# Editing a helical minibinder against a bacterial autotransporter domain-containing protein

Target sequence: MKRILLLAILLPTFSFAQEKQNDNTETPELKQRFWIYGNSTYSDPIQTGLTLEYKSKNLDSGRNSSNILNLSYGMMNYDNDIIDVDGTGFVIELGSRTYIEKGKWDGFYAENFISYGNIKFDETIGGLGKFDGTYSYWSIINPNVGYKFMIGKKFSIDPYVGANWKWEVKGKGDVDNKNVDNFVFRAGLKVGFSF

Starting binder sequence: GMEGLLERDKAYVASLAEELQEAEDAGASPEEVRRIAIKLFLAENMTNSFQFVINNIPEEAYAEGMDQIEKQYDEFVKWVEGL

Structure prediction before any mutation:
């Protein structure tokens, strides 16, 4: 959490200098442009997948906003001191990203996601029994902050951190949703290509 | 519901925008101005996100969770105010 605050304090000074040099950017809403990324998120669940960013609109502040779609394979460990099992499934996230520097589509940003995750546990523990269940959740307060570094005109490296407030839709089978944290930190990396 | 959260966050954005203007008018330090500007930026992004939800996500998907979402928004605001 302190790293997010430090980045937020330091980056606006850099962004102001770039703003003066790029005053001639205009009307991004009239020209469609998007990015595709490979994405890895270290959190609970761990997520690996694809991200699509699509330019959306300028906000009243003059800042650019894009729509984000994450499609991820999800991995989660369930550990209640008696058993230690792994589950897999998917996470779908829809959201928006706002770039802090007016008129820019790179640099420091904030985003927030609506997320749905579904993780299935199906593991046989020798002759002792079977752990079989499903963990499902929604999230609407799922903010990230990050920085999109451009490499040339088309490639980007996009590290980020965030927090995710989840709520359980319903646990099934052996999964007890009370044993899964509703609040988790996130950290991740996107590597992208613009076209 | 989500319309209520959207209006709450818009009011928060407006309040932060006024705070930023007052700090600038009073000649506050660059660090103080930047801190308020970052809070405003985070709140503005959340307003955009809530508008996205209203426009694109059927209410049935989140209606049963609205009490939790409102509590989680309260925690988000506390976090922003602690910056």
């Amino acid at each position: 959490m302190k790293r997010i605050l430090l980045l937020a304090i330091l980056l606006p000074t850099f962004s102001f200098a770039q703003e003066k040099q790029n005053d001639n950017t205009e009307t991004p809403e009239l020209k469609q442009r998007f990015w595709i990324y490979g994405n890895s998120t270290y959190s609970d669940p761990i997520q690996t997948g694809l991200t699509l960013e699509y330019k959306s609109k300028n906000l009243d502040s003059g800042r650019n906003s894009s729509n984000i779609l994450n499609l991820s394979y999800g991995m989660m460990n369930y550990d209640n001191d008696i058993i230690d099992v792994d589950g897999t499934g998917f996470v779908i996230e829809l959201g928006s990203r706002t770039y802090i520097e007016k008129g820019k589509w790179d640099g420091f940003y904030a985003e927030n996601f609506i997320s749905y995750g579904n993780i299935k546990f199906d593991e046989t523990i020798g002759g002792l029994g079977k752990f079989d269940g499903t963990y499902s959740y929604w999230s609407i307060i799922n903010p990230n902050v990050g920085y999109k570094f451009m490499i040339g005109k088309k490639f980007s490296i996009d590290p980020y951190v965030g927090a995710n407030w989840k709520w359980e839709v319903k646990g099934k089978g052996d999964v007890d949703n009370k044993n899964v944290d509703n609040f988790v930190f996130r950290a991740g990396l996107k590597v992208g290509f613009s076209f | 519901g989500m319309e209520g959260l959207l209006e709450r966050d818009k009011a928060y954005v407006a309040s932060l925008a006024e705070e930023l203007q007052e700090a600038e008018d009073a000649g506050a330090s660059p660090e103080e101005v930047r801190r308020i500007a970052i809070k405003l930026f985070l709140a503005e992004n959340m307003t955009n996100s809530f508008q996205f939800v209203i426009n694109n996500i059927p209410e049935e998907a989140y209606a049963e969770g609205m009490d939790q979402i409102e509590k989680q928004y309260d925690e988000f605001v506390k976090w922003v105010e602690g910056l």

The target is a bacterial autotransporter domain-containing protein, and the site lies mostly on its strands and loops. A polar patch includes Ser96, Thr98 and Asn112, while Ile114, Ile140, Ile141, Pro143, Trp165 and Trp167 offer hydrophobic surface. The 83-residue binder meets the site with its second and third helices.

All structures here, and all judgments of whether an edit strengthens, weakens or maintains binding, come from computation rather than measurement. Each trial compares one variant with the baseline, the best design up to that point.

## Trial 1: p.Gln72Phe

Binder Gln72, in helix 3, rests against target Ile141 and Trp165 and hydrogen-bonds to the backbone of Lys166. Replacing it with phenylalanine is expected to make little difference, and the baseline stays.

The binder shifts, and the ring keeps only the contact with target Ile141. Gains elsewhere, including a hydrogen bond from binder Asn48 to target Thr98, may offset the losses.

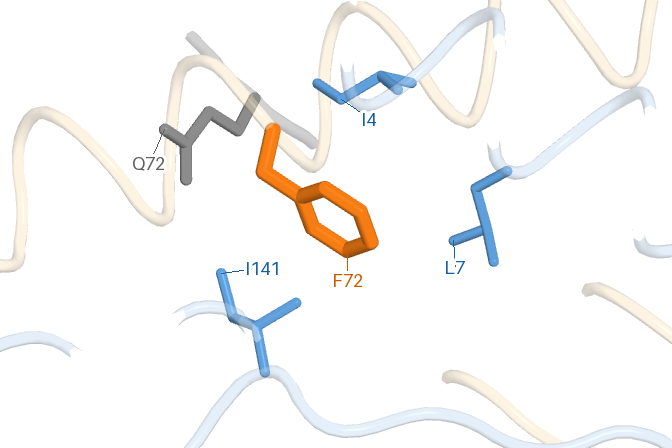
The p.Gln72Phe edit, with the old side chain in gray, the new one in orange, and target Ile4, Leu7 and Ile141 in blue. Only one of the repeated predictions is pictured each time, with dashes for its possible hydrogen bonds; the description keeps to bonds found in a majority of the models.

## Trial 2: p.Met46Asn

Binder Met46, in helix 2, lies against target Asn112 and Ile141. Asparagine here is expected to help greatly, and the edit enters the baseline.

The new amide hydrogen-bonds to target Asn112. The binder also shifts, bringing its Met2, Arg34 and Ile38 against target Ile140, Phe108 and Ile100, respectively. A compact polar side chain probably suits this spot better than a long, flexible one, and may let the helix settle more favorably.

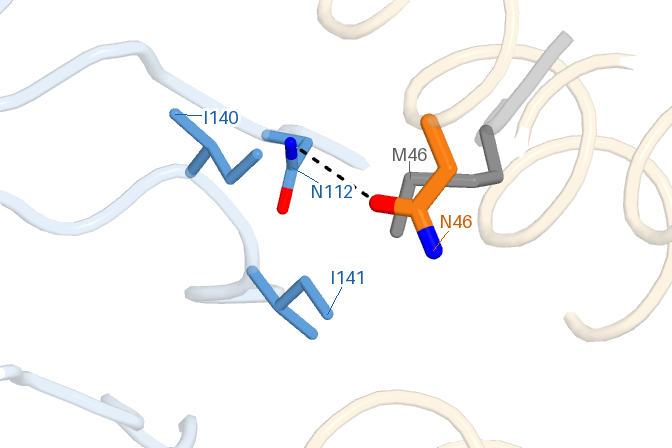
The p.Met46Asn edit beside target Asn112, Ile140 and Ile141.

## Trial 3: p.Ile69Trp

In helix 3, binder Ile69 touches target Ile140 and Trp167. The change to tryptophan is expected to hurt badly and is not kept.

The indole meets target Ile140 and Ile141, but the binder moves and its Met2, Arg34 and Ile38 lose their recently gained contacts. The ring may be too bulky for the baseline arrangement.

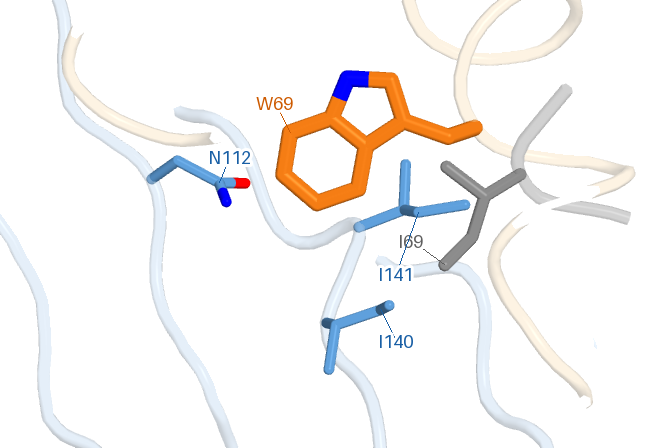
The p.Ile69Trp edit with target Asn112, Ile140 and Ile141.

## Trial 4: p.Phe41Leu

Binder Phe41, in helix 2, contacts target Leu59, Arg63, Thr98 and Ile100. Leucine is expected neither to help nor to hurt, so phenylalanine remains.

Leucine trades target Leu59 for Ala110 and retains the other partners. This suggests that the position does not need an aromatic ring.

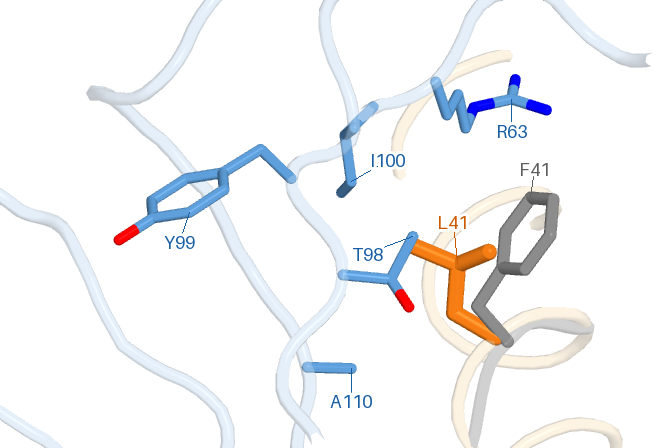
The p.Phe41Leu edit among target Arg63, Thr98, Tyr99, Ile100 and Ala110.

## Trial 5: p.Trp79Val

Valine replaces binder Trp79, which reaches from helix 3 to target Pro143, Ala163 and Trp165. No appreciable change in binding is expected, and the baseline stands.

Valine reaches only target Trp165, while binder Phe52 gains a contact with target Phe14. The broad footprint of the indole apparently contributes less than its size suggests.

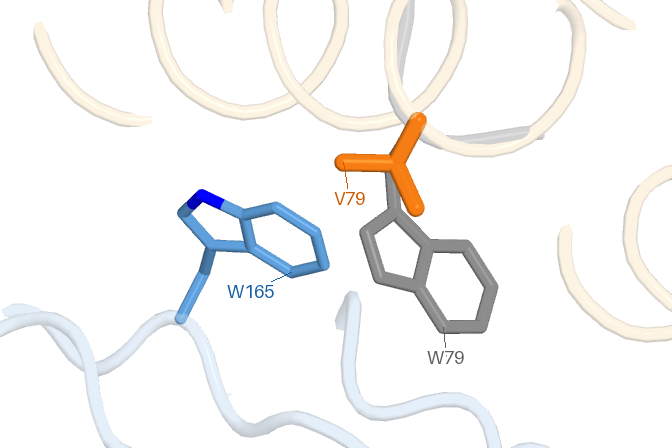
The p.Trp79Val edit next to target Trp165.

## Trial 6: p.Leu83Phe

Leu83, the binder's terminal loop residue, has no consistent contact with the target. Phenylalanine in its place is expected to be neutral and is not adopted.

The ring finds target Val145. A contact made by a potentially mobile chain end may add too little to matter.

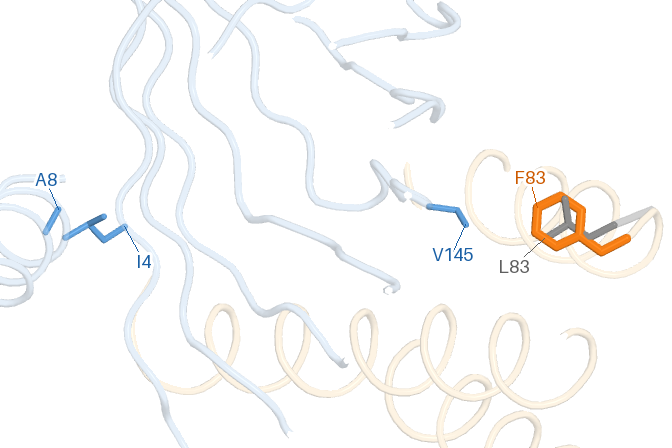
The p.Leu83Phe edit with target Ile4, Ala8 and Val145.

## Trial 7: p.Leu42Pro

Binder Leu42, in helix 2, sits against target Ala110, Pro143 and Val145. Substituting proline is expected to hurt, so leucine stays.

Of those partners, proline keeps only Ala110, and a new salt bridge from binder Glu24 to target Arg63 does not compensate. Proline also lacks the backbone amide hydrogen used in helical bonding, so both lost packing and helix strain are plausible causes.

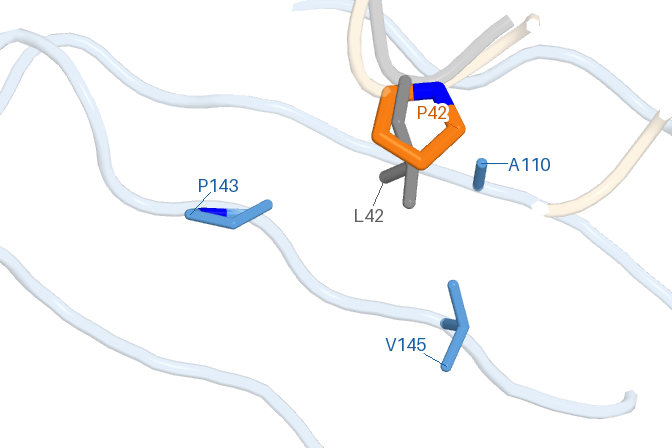
The p.Leu42Pro edit near target Ala110, Pro143 and Val145.

## Trial 8: p.Ile38Met

This edit puts methionine in place of binder Ile38, a helix 2 residue touching target Ile100 and Val145. It is expected to hurt severely and is set aside.

Methionine finds no lasting partner. The binder shifts, separating its Arg34 from target Phe108 and its Leu42 from target Ala110. Both side chains are hydrophobic, so the branched shape of isoleucine probably matters.

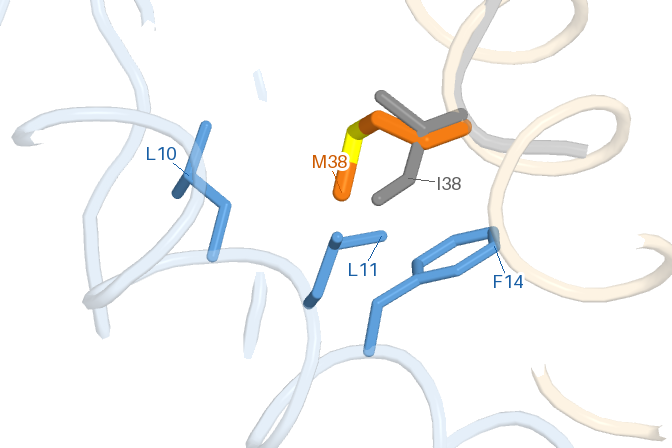
The p.Ile38Met edit with target Leu10, Leu11 and Phe14.

## Trial 9: p.Asn45Tyr

From helix 2, binder Asn45 hydrogen-bonds to target Ser96, Thr98 and the backbone of Ala110, and also touches Asn112. Tyrosine is expected to hurt greatly, and asparagine is retained.

The binder takes up a different pose, with the tyrosine against target Ala110, Glu111 and Asn112 and hydrogen-bonded to the Glu111 backbone. A small amide can donate and accept several hydrogen bonds at close range, a network that the long phenolic side chain seems unable to reproduce.

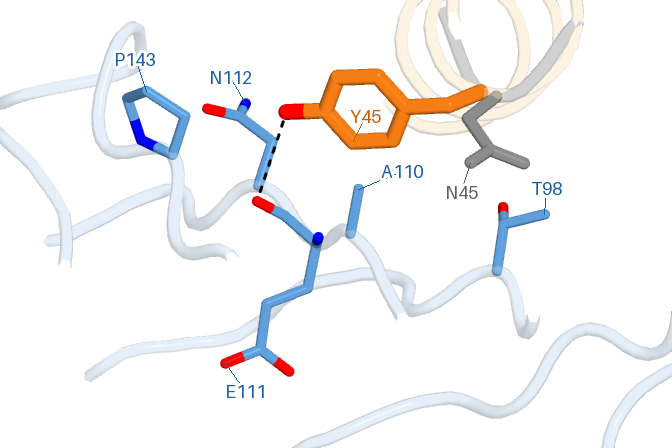
The p.Asn45Tyr edit among target Thr98, Ala110, Glu111, Asn112 and Pro143.

## Trial 10: p.Gln68Glu

Binder Gln68, in helix 3, only grazes target Trp167 and Asp181. With glutamate, binding is expected to stay much the same, and the baseline is unchanged.

Glutamate still brushes target Trp167. The position is probably exposed enough for water to accommodate the added charge.

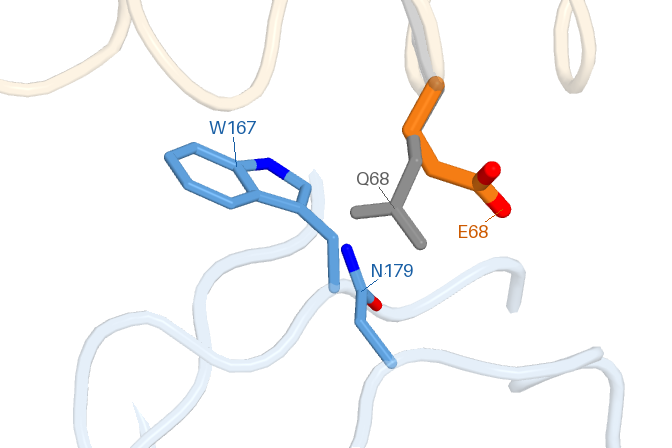
The p.Gln68Glu edit near target Trp167 and Asn179.

## Trial 11: p.Phe50His

Histidine replaces binder Phe50, which extends from helix 2 onto target Ile140 and Ile141. The edit is expected to hurt a great deal and is dropped.

The binder docks differently, leaving histidine without a stable target contact. The two target isoleucines offer a nonpolar surface, likely a poor match for the smaller, more polar imidazole.

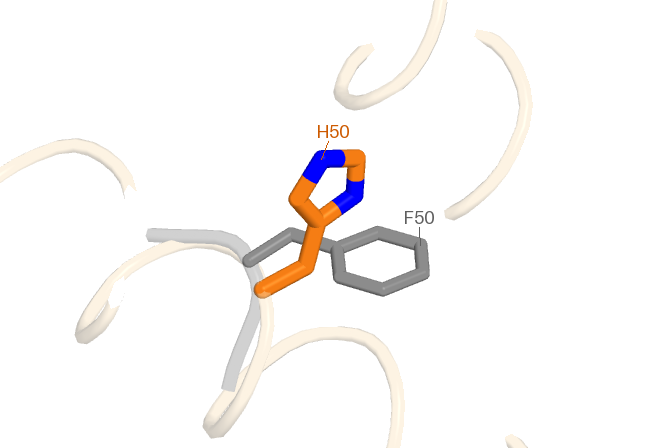
The p.Phe50His edit, with no target residue close enough to be drawn.

## Trial 12: p.Gln72Val

In the present baseline, binder Gln72 touches target Trp165 and hydrogen-bonds to the backbone of Lys166. Valine is expected to hurt markedly, so glutamine remains.

Valine contacts target Ile141 and Trp165 without the hydrogen bond, and binder Phe76 loses touch with target Trp165. The missing bond is an incomplete explanation, since phenylalanine also lacks it and is tolerated on the earlier baseline. Valine's short reach and low helix propensity may contribute.

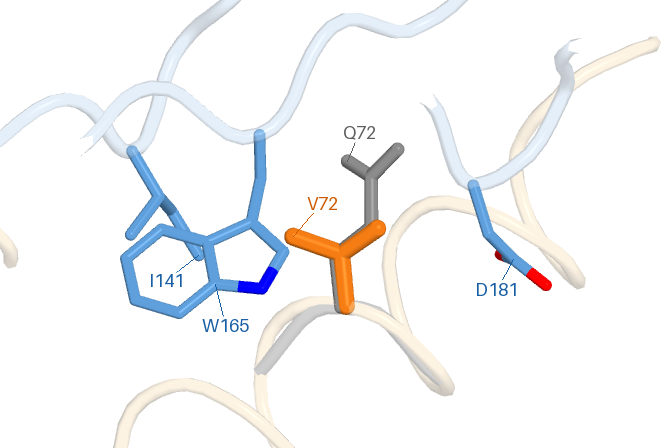
The p.Gln72Val edit beside target Ile141, Trp165 and Asp181.

## Trial 13: p.Tyr62Phe

Binder Tyr62, in helix 3, leans on target Trp167. Removing its hydroxyl to give phenylalanine is expected to have little effect, and the edit is not kept.

The ring now only skims target Trp167. Neither the hydroxyl nor close packing at this position appears essential.

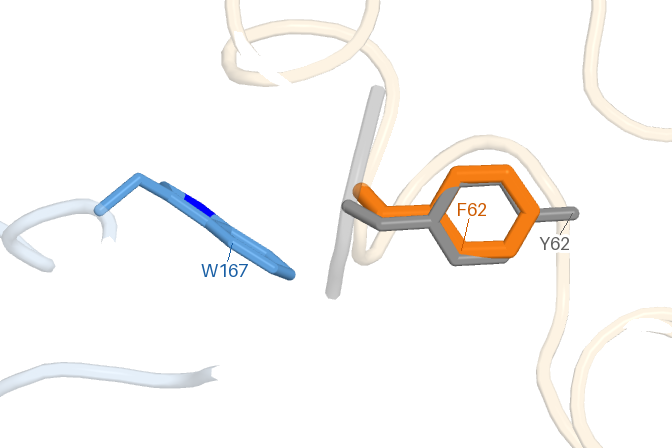
The p.Tyr62Phe edit alongside target Trp167.

## Trial 14: p.Asn46Gln

Binder Asn46 hydrogen-bonds to target Asn112, and glutamine lengthens it by one methylene group. This extension is expected to hurt, so asparagine stays.

Glutamine lies against target Ile141 and loses the hydrogen bond. As the binder shifts, its Arg34 leaves target Phe108 and its Ile38 leaves target Ile100 and Val145. The same amide on a longer arm apparently fits less well.

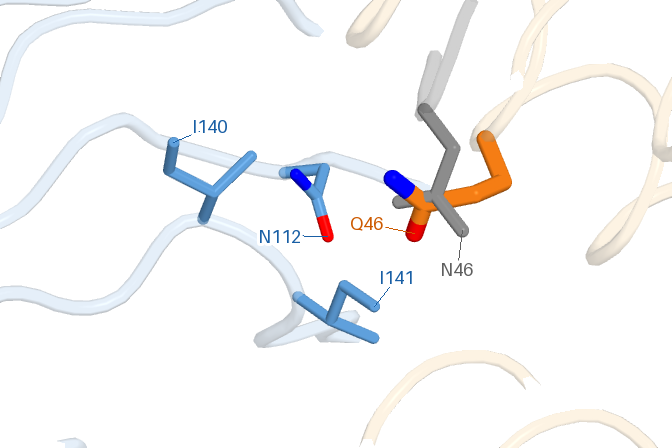
The p.Asn46Gln edit with target Asn112, Ile140 and Ile141.

## Trial 15: p.Val80Leu

Binder Val80, in helix 3, makes no persistent target contact. Leucine here is expected to hurt and is not carried forward.

Leucine does not engage the target either, so its own contacts cannot explain the result. The binder nevertheless shifts, and its Arg34 and Ile38 lose their target partners. Altered packing within the binder is one possible cause.

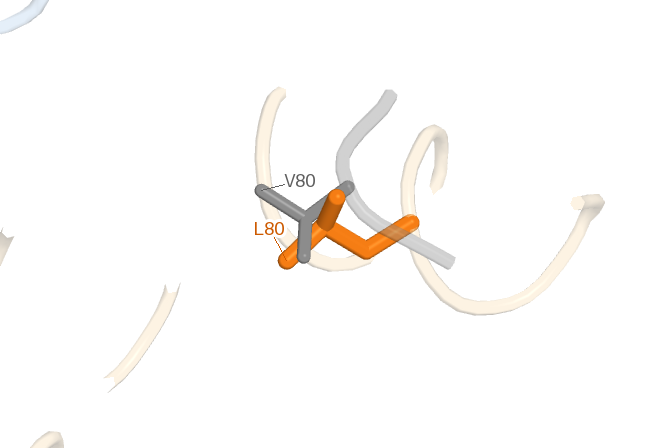
The p.Val80Leu edit, with no target residue near enough to appear.

## Trial 16: p.Phe41Ala

Alanine removes the ring of binder Phe41, which touches target Leu59, Arg63, Thr98 and Ile100. The edit is expected to help, and it joins p.Met46Asn in the baseline.

Alanine touches only target Thr98, and binder Leu42 loses its contact with target Pro143, so the contacts do not account for the gain. Alanine favors helices and may relieve crowding near polar target residues, something the bulkier leucine of trial 4 might not do.

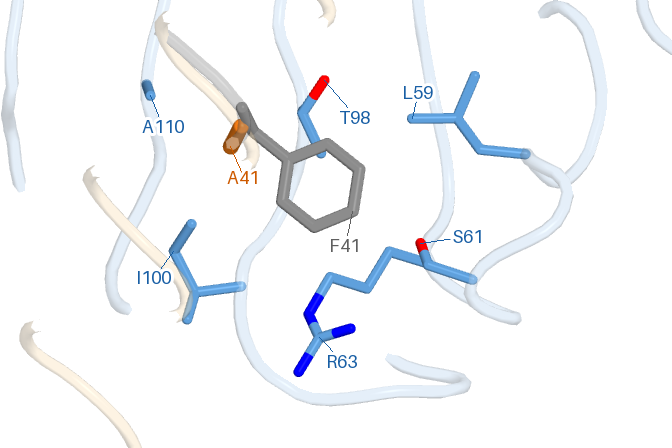
The p.Phe41Ala edit among target Leu59, Ser61, Arg63, Thr98, Ile100 and Ala110.

## Trial 17: p.Asn46His

On the new baseline, histidine replaces binder Asn46, still hydrogen-bonded to target Asn112. The expected effect is neutral, and asparagine remains.

Histidine rests against target Asn112 and Ile141 without that bond, while binder Phe50 and Tyr73 lose contact with target Ile141. The hydrogen bond therefore seems replaceable. Asparagine and histidine both hold a polar group close to the backbone, which may distinguish them from methionine and glutamine.

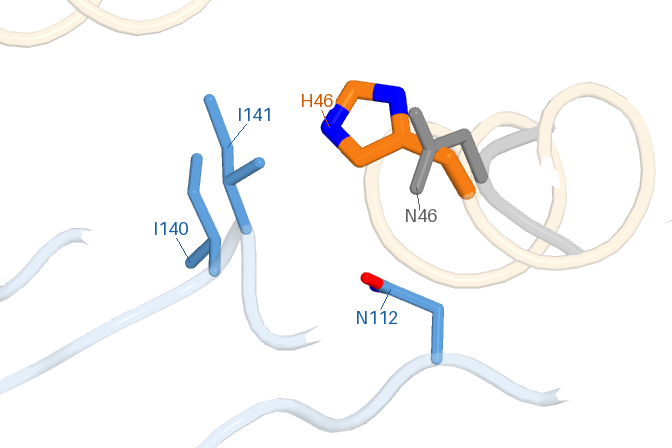
The p.Asn46His edit near target Asn112, Ile140 and Ile141.

## Trial 18: p.Tyr62Leu

Binder Tyr62, lying against target Trp167, becomes leucine. Binding is expected to hold steady, and the baseline keeps tyrosine.

Leucine preserves the contact with target Trp167. Together with trial 13, this suggests that several hydrophobic shapes serve equally well here.

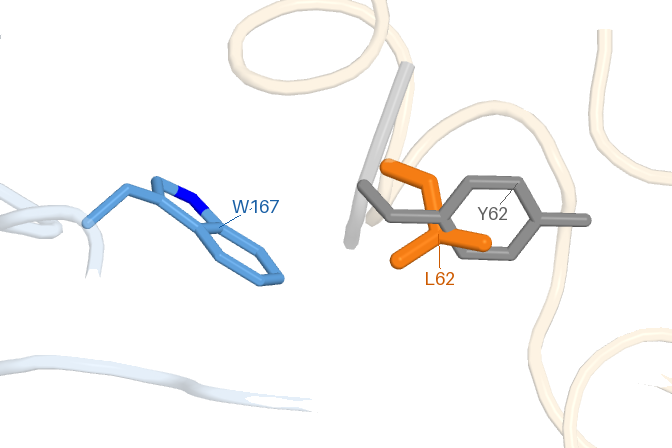
The p.Tyr62Leu edit beside target Trp167.

## The design with p.Phe41Ala and p.Met46Asn

The highest-ranked variant carries these two edits and is predicted to bind far better than the starting design, with a confidently modelled interface.

Final binder sequence: GMEGLLERDKAYVASLAEELQEAEDAGASPEEVRRIAIKLALAENNTNSFQFVINNIPEEAYAEGMDQIEKQYDEFVKWVEGL

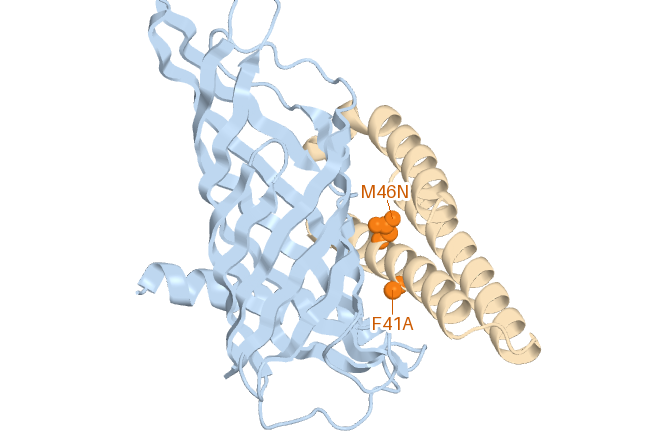
The whole final complex, with the target in pale blue, the binder in pale orange, and the side chains from p.Phe41Ala and p.Met46Asn as orange spheres.

## What this target wants from a binder

The predictions favor compact polar side chains where binder helix 2 crosses the polar patch. Binder Asn45 hydrogen-bonds to target Ser96, Thr98 and the Ala110 backbone. Binder position 46, facing target Asn112, prefers asparagine or histidine, and at nearby position 41 alanine ranks above phenylalanine.

Around this center, the predictions favor well-fitted hydrophobic residues: binder Ile38 on target Ile100 and Val145, binder Leu42 on target Ala110 and Val145, and binder Phe50 on target Ile140 and Ile141. Helix 3 contributes Ile69 against target Ile140, and Gln72 against target Trp165 and the Lys166 backbone. Binder positions 62, 68, 79 and 83 tolerate the edits tried without benefiting from them.

The predictions argue against long, flexible side chains at binder positions 38 and 46, large rings at 45 and 69, proline at 42, histidine at 50 and valine at 72. They also disfavor leucine at 80, although that position has no regular contact with the target. Overall, they favor side chains that match the local size and polarity of the site over those that simply touch more of it.